# Reading antibody mutations against a STAS domain-containing protein

The target is a STAS domain-containing protein from Alphaproteobacteria: MSVRLDGPVIRLEGACRVEDAEPLLSFLQEEPGRVVDLSAAGGLHAAVVQVLLALRPPLAGPPGDPFTERWLAPLLAGPPPG

The starting antibody Fv, numbered sequentially along each chain: VH: QVQLQQSGPRLVRPSQTLSLTCAISGDSITNRVAAWSWIRQSPSRGLEWLGRTYYISSWHNEYAVSVKSRITVNPDTSRNQFTLQLNSVTPEDTALYYCARENWEGNESGLGYWGQGTLVTVSS VL: QSALTQPASVSGSPGQSITISCTGTSSEVVPLNYLTWYQQHPDKAPKVLLYYVDRRASGVSSRFSGSKSGNTASLTISGLQAEDQADYHCSSLGSENTLVFGGGTKLTVL

In silico complex, binder last:
């Protein structure tokens, strides 16, 4: 399973596919303060990305995947406008 | 600046409860991206993480397997501090005890802020 | 046996480079992506050197670098100085939402 709960941290490990979106959403809804660590993740399916964009959880670690680091992380971690 | 100040007795008799307190300044014990940990160090075992308490939507605790049956870590939000209780101590619990803040957000995740340490001796 | 194994001691001369290893030794070790290195001088609390295998903490000299290969992480100190004489600890995730430390390595600068 690519989504693993480690206390307050949800760790995404390897390629994250469509079936990973529901466990991720459930963990974030159960405890909205949970942190998502992308440092061991590979590519993220669009469904997983949409969960992250909708909920904007705090992020841990540098993203492991170059596409995620370059294009997605700024959107996920950016502060709201002024 | 985050600072952790430890207090508690330095001598405990076997079978009693070891109890230490860590007071936090410069941060809140309810910081949602931090945890408040106890670690001990001895020449024979090196560093051992013992357990933590943290608040995200509710209070949670996690404990090392080796001490899980004997340990409690409790937050005190009114005093912005947390405590270690270790029951039924033996001389093998003699160690230098540290509290620490464990950060989870960003690149600097880990035990970044430590208390000054308290050497606790368990002896008759 | 600790889930993370370090050599008990390492020594080097000023100006040399040395490497300290930290090896996962059981199926209970999570991927070493989360590995942290600490430096500890006598009578002081540990201080973070590297997060996430190779990311230097603020204020840490570029002489300190990290890497991993397979189930072994390495801390490398280049241009060894007398002040580097200290204990070095690795730490990573353990099973069941826990944290584990390696046994520690005493670095002696000769």
């Amino acid at each position: 399973m690519s989504v693993r709960l480690d206390g307050p941290v949800i760790r995404l490990e390897g390629a994250c596919r469509v079936e990973d979106a529901e466990p991720l959403l459930s963990f974030l809804q159960e405890e909205p303060g949970r942190v998502v660590d992308l440092s061991a993740a590979g590519g993220l399916h669009a469904a997983v990305v949409q969960v992250l964009l909708a909920l904007r959880p705090p992020l841990a670690g540098p993203p492991g995947d170059p596409f995620t680091e370059r294009w997605l992380a700024p959107l996920l971690a950016g502060p709201p406008p002024g | 600046q985050v600072q952790l100040q430890q207090s508690g007795p330095r001598l405990v008799r076997p079978s009693q409860t070891l109890s230490l307190t860590c007071a936090i300044s410069g941060d809140s014990i309810t910081n949602r991206v931090a945890a408040w940990s106890w670690i001990r160090q001895s020449p024979s075992r090196g560093l051992e993480w013992l357990g933590r308490t943290y608040y995200i939507s509710s209070w949670h605790n996690e404990y090392a397997v080796s001490v899980k049956s004997r340990i409690t870590v409790n937050p005190d939000t009114s005093r912005n501090q947390f405590t270690l209780q270790l029951n039924s101590v033996t001389p093998e619990d003699t160690a230098l005890y540290y509290c620490a803040r464990e950060n989870w957000e960003g690149n600097e995740s880990g035990l970044g802020y430590w208390g000054q340490g308290t050497l606790v001796t368990v002896s008759s | 046996q600790s889930a993370l194994t370090q050599p008990a001691s390492v020594s080097g001369s000023p100006g040399q480079s040395i490497t300290i290893s930290c090896t996962g030794t059981s199926s209970e070790v999570v991927p070493l992506n989360y590995l942290t290195w600490y430096q500890q001088h006598p009578d002081k609390a540990p201080k973070v050197l590297l997060y996430y295998v190779d990311r230097r903490a603020s204020g840490v000299s570029s002489r300190f670098s990290g890497s991993k290969s397979g189930n072994t992480a390495s801390l490398t100190i280049s241009g060894l100085q007398a002040e580097d004489q200290a204990d070095y600890h690795c730490s990573s995730l353990g099973s069941e939402n826990t944290l584990v430390f390696g046994g520690g390595t005493k670095l002696t600068v000769l």

Nothing here was measured; all structures and effects on binding are a model's predictions.

## Candidate 1

What happens with heavy Val33→Lys, Ile56→Ser, Glu105→Tyr and Asn107→Tyr? Predicted affinity falls sharply, so the start remains the best design so far. Heavy Val33 and Glu105 originally rest against target Pro58, and heavy Ile56 against target Pro8, Glu31 and Gly33. The model cannot place this candidate reliably, so its contacts cannot explain the fall.

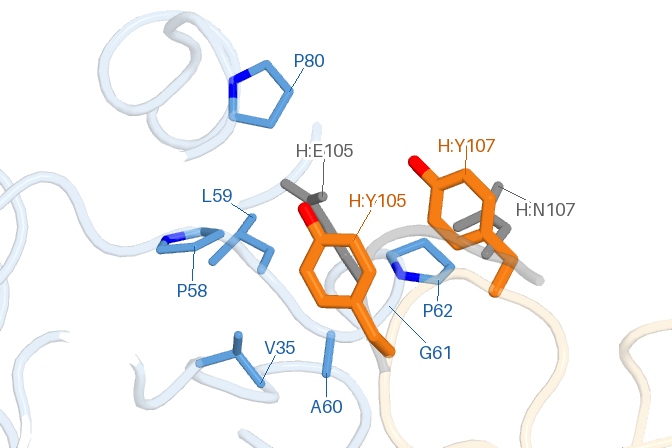
Heavy Glu105→Tyr and Asn107→Tyr near target Pro58, Gly61 and Pro62, with old side chains gray, new ones orange and target residues blue. The close-ups each come from a single predicted structure, whose polar contacts are dashed; the description keeps to bonds found in a majority of the models.

## Candidate 2

How do heavy Ser57→His and light Asn97→Thr fare? Predicted affinity is about the same, and neither is kept. Heavy His57 trades hydrogen bonds to target Glu31 for contact with Pro32. Light Thr97 stays against target Asp6 and Gly7 but loses the bond to the Gly7 backbone. These bonds seem dispensable when some packing remains.

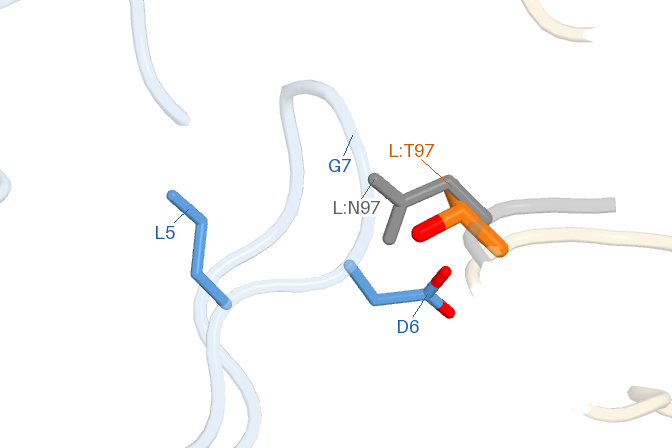
Light Asn97→Thr beside target Leu5, Asp6 and Gly7.

## Candidate 3

What follows from light Tyr34→Leu and Tyr52→Arg? They are predicted to impair binding severely, and the start stands. Light Tyr34 had hydrogen-bonded to target Glu13, and light Tyr52 to target Asp37 and Gly61. No dependable pose emerges without them, suggesting that at least one ring helps seat the antibody.

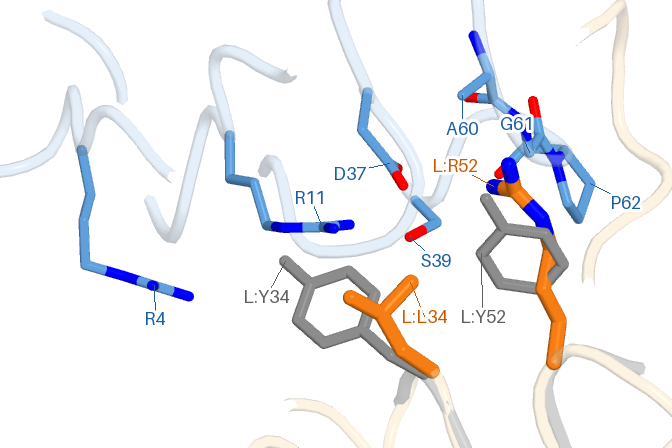
Light Tyr34→Leu and Tyr52→Arg, overlaid on the earlier pose near target Arg11, Asp37 and Gly61.

## Candidate 4

What about heavy Arg32→Lys, Ser57→Gly and Glu105→Arg with light Arg55→Ser? Predicted affinity hardly moves, so the start is retained. Heavy Gly57 gives up the bonds to target Glu31, and light Ser55 only grazes target Pro62. Heavy position 105 lies against target Pro58 with either charge, so charge probably matters little there.

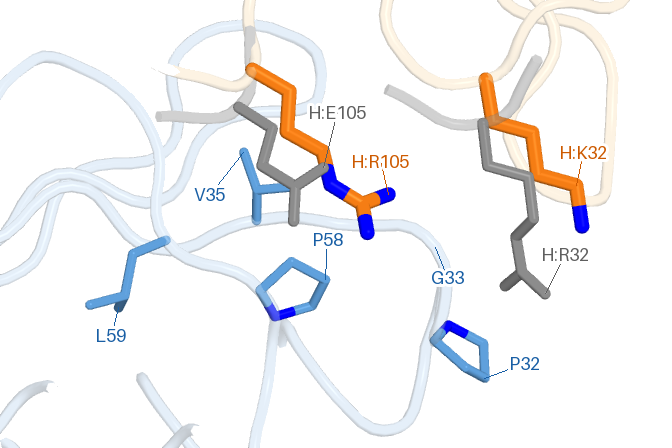
Heavy Glu105→Arg and Arg32→Lys near target Pro32, Gly33 and Pro58.

## Candidate 5

Where do heavy His60→Arg and Trp104→Tyr lead? Predicted affinity rises, making this the best design so far. Heavy Arg60 replaces a hydrogen bond to target Glu31 with salt bridges to Glu30 and Glu31, though it nears the target's positive Arg34. Heavy Tyr104 keeps the packing against target Pro8 and Val9 and adds a hydrogen bond to Asp6. Elsewhere, heavy Tyr54 gains a bond to target Gly7, while heavy Gly106 loses its backbone bonds. Either mutation could account for the gain.

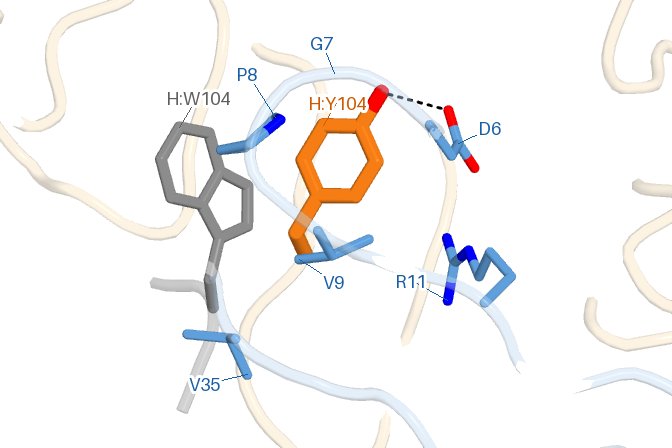
Heavy Trp104→Tyr beside target Asp6, Pro8 and Val9.

## Candidate 6

What if heavy Arg60→His accompanies light Pro31→Ser? Predicted affinity is higher, and both are carried forward. Heavy His60 gives up the salt bridges for a hydrogen bond to target Glu31, removing a positive charge near target Arg34. Light Ser31 leaves target Arg4 to hydrogen-bond with Glu13, as light Asn33 and Tyr34 now also do. Surrounding that carboxylate with donors may help, though neither mutation is tested alone.

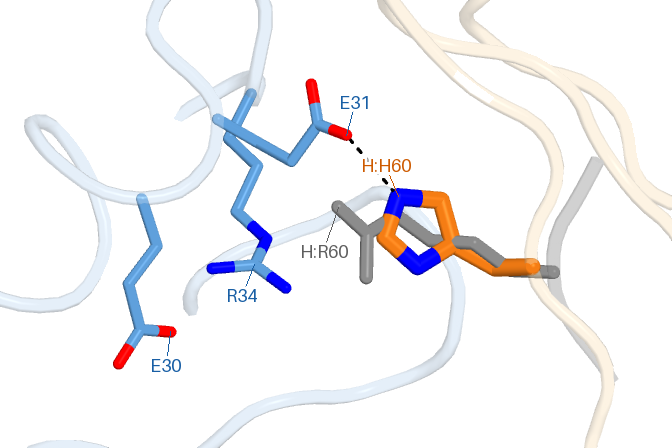
Heavy Arg60→His near target Glu30, Glu31 and Arg34.

## Candidate 7

How does the design respond to light Ser31→Ile, Tyr34→Lys, Tyr52→Phe and Leu93→Phe? Predicted affinity is lower, and the set is dropped. Light Ile31 and Phe52 lack the hydroxyls of their predecessors, losing bonds to target Glu13 and Arg11 respectively. Light Lys34 forms salt bridges with target Asp6 and Glu13 but sits near Arg11, whose repulsion may offset them.

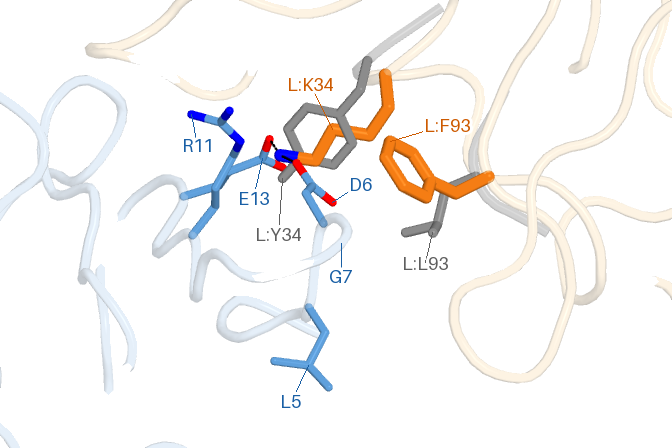
Light Tyr34→Lys and Leu93→Phe near target Asp6, Arg11 and Glu13, with the old binder overlaid on the new pose.

## Candidate 8

What comes of heavy Tyr54→His with light Tyr34→His, Leu93→Gly and Asn97→Tyr? The combination is predicted to impair binding and is set aside. Heavy His54 and light Tyr97 both lose bonds to the target's Gly7 backbone, and light Gly93 sheds packing against target Arg4 and Asp6. Light His34 bonds to target Glu13, Asp37 and Ser39, apparently without making up the difference.

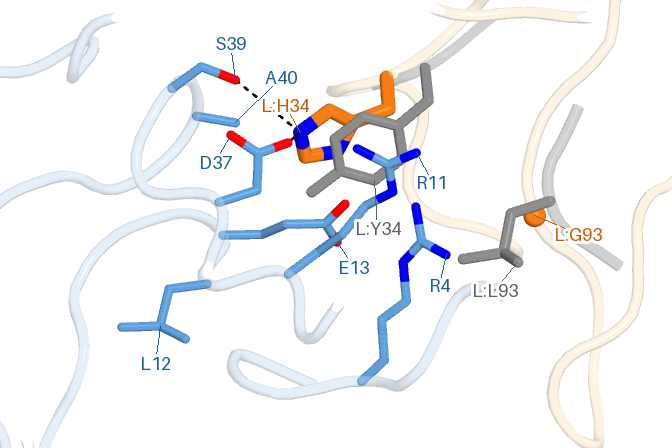
Light Tyr34→His and Leu93→Gly near target Arg4, Glu13 and Asp37.

## Candidate 9

What do heavy Arg32→Ile, Tyr54→His and Ile56→His do alongside light Val30→Glu? Predicted affinity falls steeply, leaving candidate 6 in place. Both histidines touch target Pro8, but the bond from heavy position 54 to target Gly7 disappears. The antibody shifts, and heavy Ser57 and Ser58 release target Glu31. The original tyrosine and isoleucine may position this loop, CDR-H2.

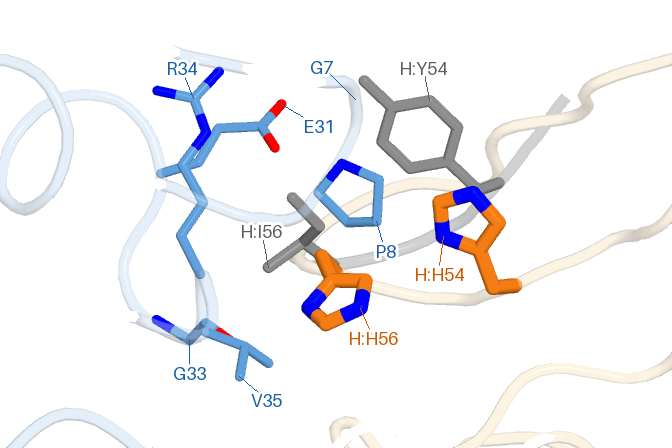
Heavy Ile56→His and Tyr54→His near target Gly7, Pro8 and Gly33.

## Candidate 10

And heavy His60→Ala with light Tyr34→Ile? Predicted affinity is essentially unchanged, so candidate 6 stays. Heavy Ala60 no longer reaches target Glu31. Light Ile34 still lies against target Arg11 and Glu13, without the hydrogen bond. The histidine therefore looks optional, and nonpolar bulk may suffice at light position 34 in this setting.

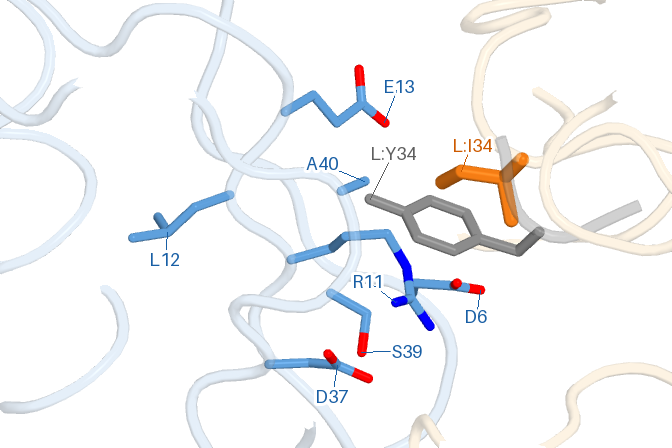
Light Tyr34→Ile beside target Arg11, Glu13 and Ala40.

## Candidate 11

What is the effect of heavy His60→Glu and light Val30→Gln? Predicted affinity falls, and neither is adopted. Light Gln30 makes a backbone hydrogen bond with target Arg4. Heavy Glu60, however, puts a negative charge beside target Glu31, which also loses its bond to heavy Ser58. Since alanine was tolerated, repulsion is a likelier cause than the missing histidine.

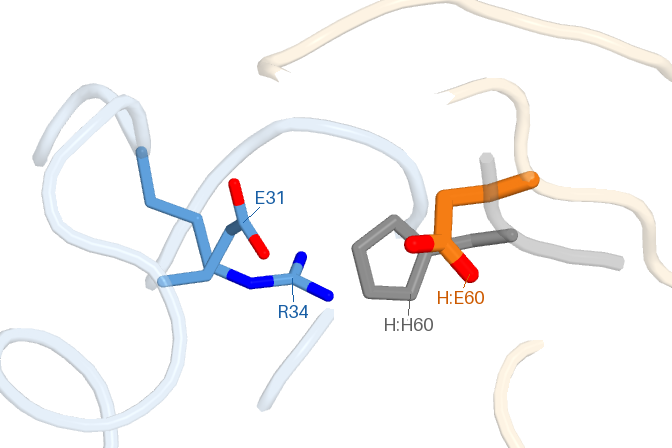
Heavy His60→Glu near target Glu31 and Arg34.

## Candidate 12

How does heavy Ser58→Arg perform with light Val30→Ile, Asn33→Ser and Leu93→Ser? The set is predicted to improve binding and becomes the best design so far. Heavy Arg58 exchanges a hydrogen bond to target Glu31 for a salt bridge with Glu30. The smaller light Ser33 and Ser93 touch target Glu13 and Asp6 respectively. Light Ile30 only brushes target Arg4, but light Val29 gains a backbone bond to it. Charge pairing and a resettled light chain may both contribute.

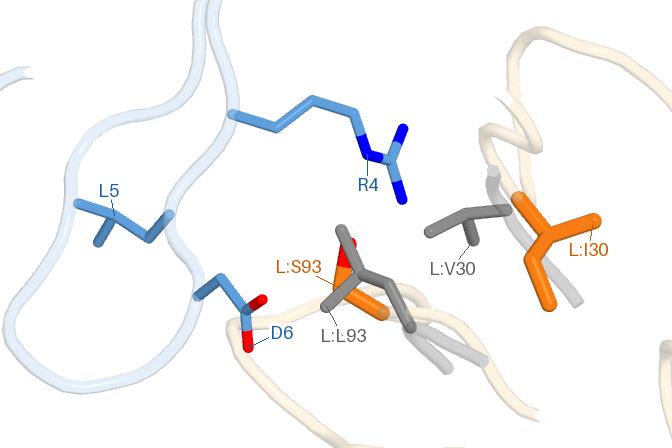
Light Leu93→Ser and Val30→Ile near target Arg4, Leu5 and Asp6.

## Candidate 13

What results from heavy Ile56→Ser and His60→Arg plus light Tyr34→Arg and Asn97→Gly? Predicted affinity is far lower, and candidate 12 stands. Light Tyr34 had bonded to the backbone of target Leu12, Asp37, Ser39 and Ala40. Arginine swaps that network for salt bridges to target Glu13 and Asp37, close to the positive Arg11. Heavy Ser56 loses target Pro8, and light Gly97 loses target Asp6 and Gly7. Added salt bridges seem a poor substitute for this fit.

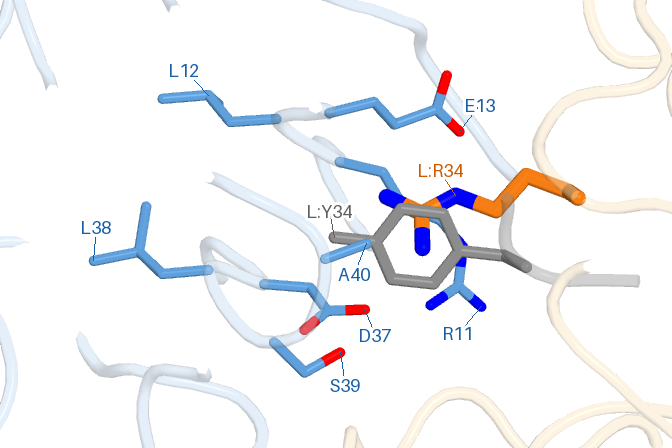
Light Tyr34→Arg among target Arg11, Glu13 and Asp37.

## Candidate 14

What if light Tyr34 stays, and heavy Ile56→Ser, Arg58→Ser and His60→Arg join light Asn97→Gly? Predicted affinity again falls sharply, and nothing is kept. Heavy Arg60 pairs with target Glu30 as heavy Ser58 lets go of it. Heavy Ser56 lacks the isoleucine's packing, and light Gly97 makes no lasting contact. Those two losses recur from candidate 13, which makes them plausible causes without isolating either.

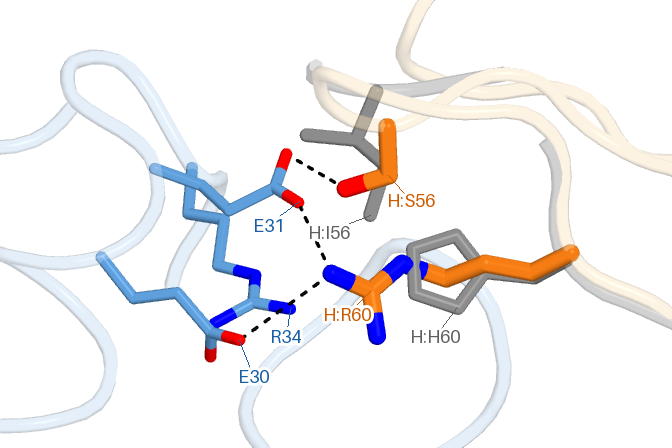
Heavy Ile56→Ser and His60→Arg near target Glu30, Glu31 and Arg34, with the old binder overlaid on the new pose.

## Candidate 15

How do heavy Tyr54→Ser and Ser109→Trp compare with the best design so far? They are predicted to impair binding greatly and are discarded. Heavy Ser54 loses the tyrosine's hold on target Gly7 and Pro8, while heavy Trp109 gains contact with target Val9, Arg11 and Asp37. Losing the ring against the proline probably costs more than the tryptophan adds, although the new bulk could itself be harmful.

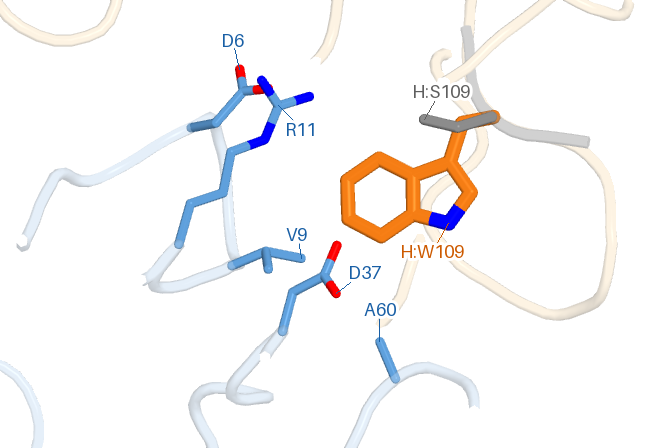
Heavy Ser109→Trp beside target Val9, Arg11 and Asp37.

## Candidate 16

What happens with light Tyr34→Gly and Ser93→Pro? Predicted affinity is lower, so candidate 12 remains. Light Pro93 touches target Arg4 as well as Asp6, but light Gly34 has no side chain to reach the target backbone. The salt bridge from heavy Arg52 to target Asp6 also goes. The vacated tyrosine site is a likely contributor.

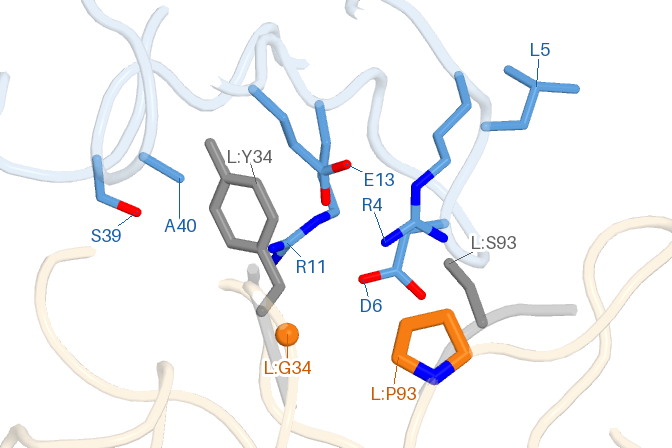
Light Tyr34→Gly and Ser93→Pro near target Arg4, Asp6 and Arg11.

## Candidate 17

Where do light Tyr34→Asp and Asn97→Leu take the design? Predicted affinity falls a long way, and both are left behind. Light Asp34 loses the tyrosine's network and brings a negative charge near target Asp6. Light Leu97 retains packing against target Leu5 and Asp6, but its side chain cannot hydrogen-bond. Repulsion plausibly compounds the lost bonds.

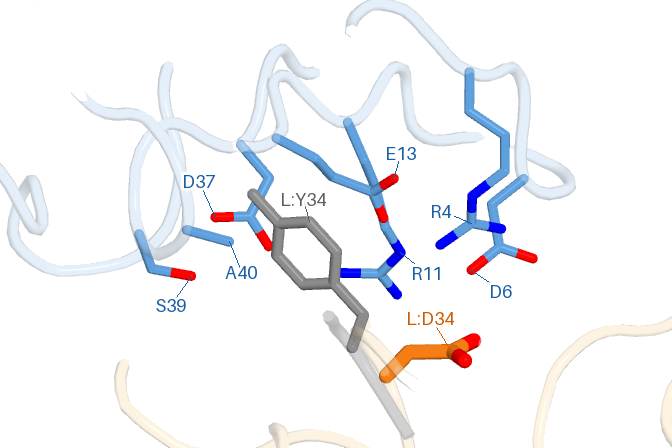
Light Tyr34→Asp near target Asp6, Arg11 and Glu13.

## Candidate 18

What do heavy Tyr104→Phe, Glu105→Tyr and Ser109→Ala yield with light Asn97→Gly? Predicted affinity is lower, and the set is not kept. Heavy Phe104 preserves the ring's packing, and heavy Tyr105 adds contact with target Val9, Val35 and Ala60. However, light Gly97 loses the bonds to the target's Asp6 and Gly7 backbone, and heavy Arg52 loses its salt bridge. These polar losses may outweigh the extra packing.

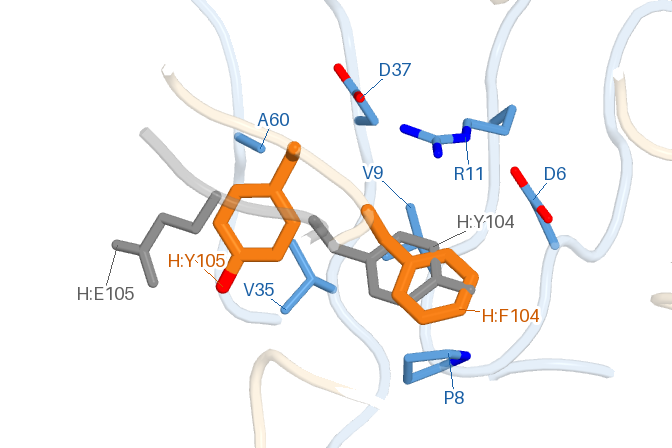
Heavy Tyr104→Phe and Glu105→Tyr near target Asp6, Pro8, Val9 and Val35.

## What the target wants from a binder

Candidate 12 is the best overall, with predicted affinity far higher than the start's and a confidently modelled interface. It carries heavy Ser58→Arg and Trp104→Tyr with light Val30→Ile, Pro31→Ser, Asn33→Ser and Leu93→Ser.

Its sequence: VH: QVQLQQSGPRLVRPSQTLSLTCAISGDSITNRVAAWSWIRQSPSRGLEWLGRTYYISRWHNEYAVSVKSRITVNPDTSRNQFTLQLNSVTPEDTALYYCARENYEGNESGLGYWGQGTLVTVSS VL: QSALTQPASVSGSPGQSITISCTGTSSEVISLSYLTWYQQHPDKAPKVLLYYVDRRASGVSSRFSGSKSGNTASLTISGLQAEDQADYHCSSSGSENTLVFGGGTKLTVL

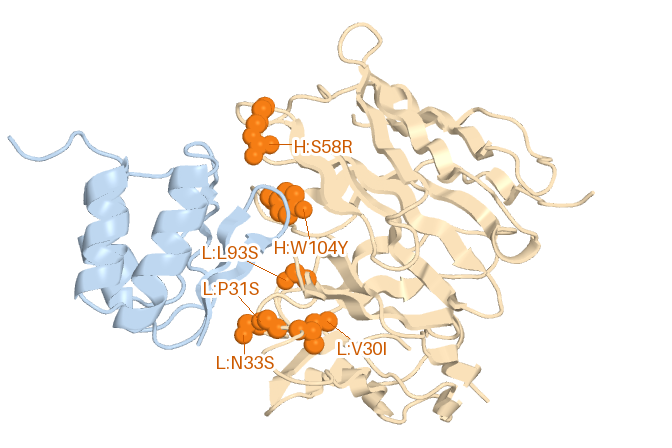
The final complex, with the target pale blue, the binder pale orange and side chains that differ from the start as orange spheres.

Because mutations came in groups, preferences at single positions are inferences. The predictions favor enclosing the target's Asp6–Val9 stretch with aromatic rings at heavy 54 and 104, hydrophobic isoleucine at heavy 56 and a salt bridge from heavy Arg52. Light Asn97 bonds to the backbone there, though threonine appears tolerable.

Around target Arg11, Glu13 and Asp37, they favor neutral side chains that pack and hydrogen-bond: light Tyr34 and Tyr52, supported by light Ser31. Near target Glu30 and Glu31, heavy Arg58 and His60 suit the acidic surface, while heavy 57 seems permissive.

The predictions argue against an acid at heavy 60, either charge or glycine at light 34, glycine at light 97, and serine or histidine at heavy 54 or 56. They favor preserving close packing and backbone hydrogen bonds over adding charges where the target presents both signs together.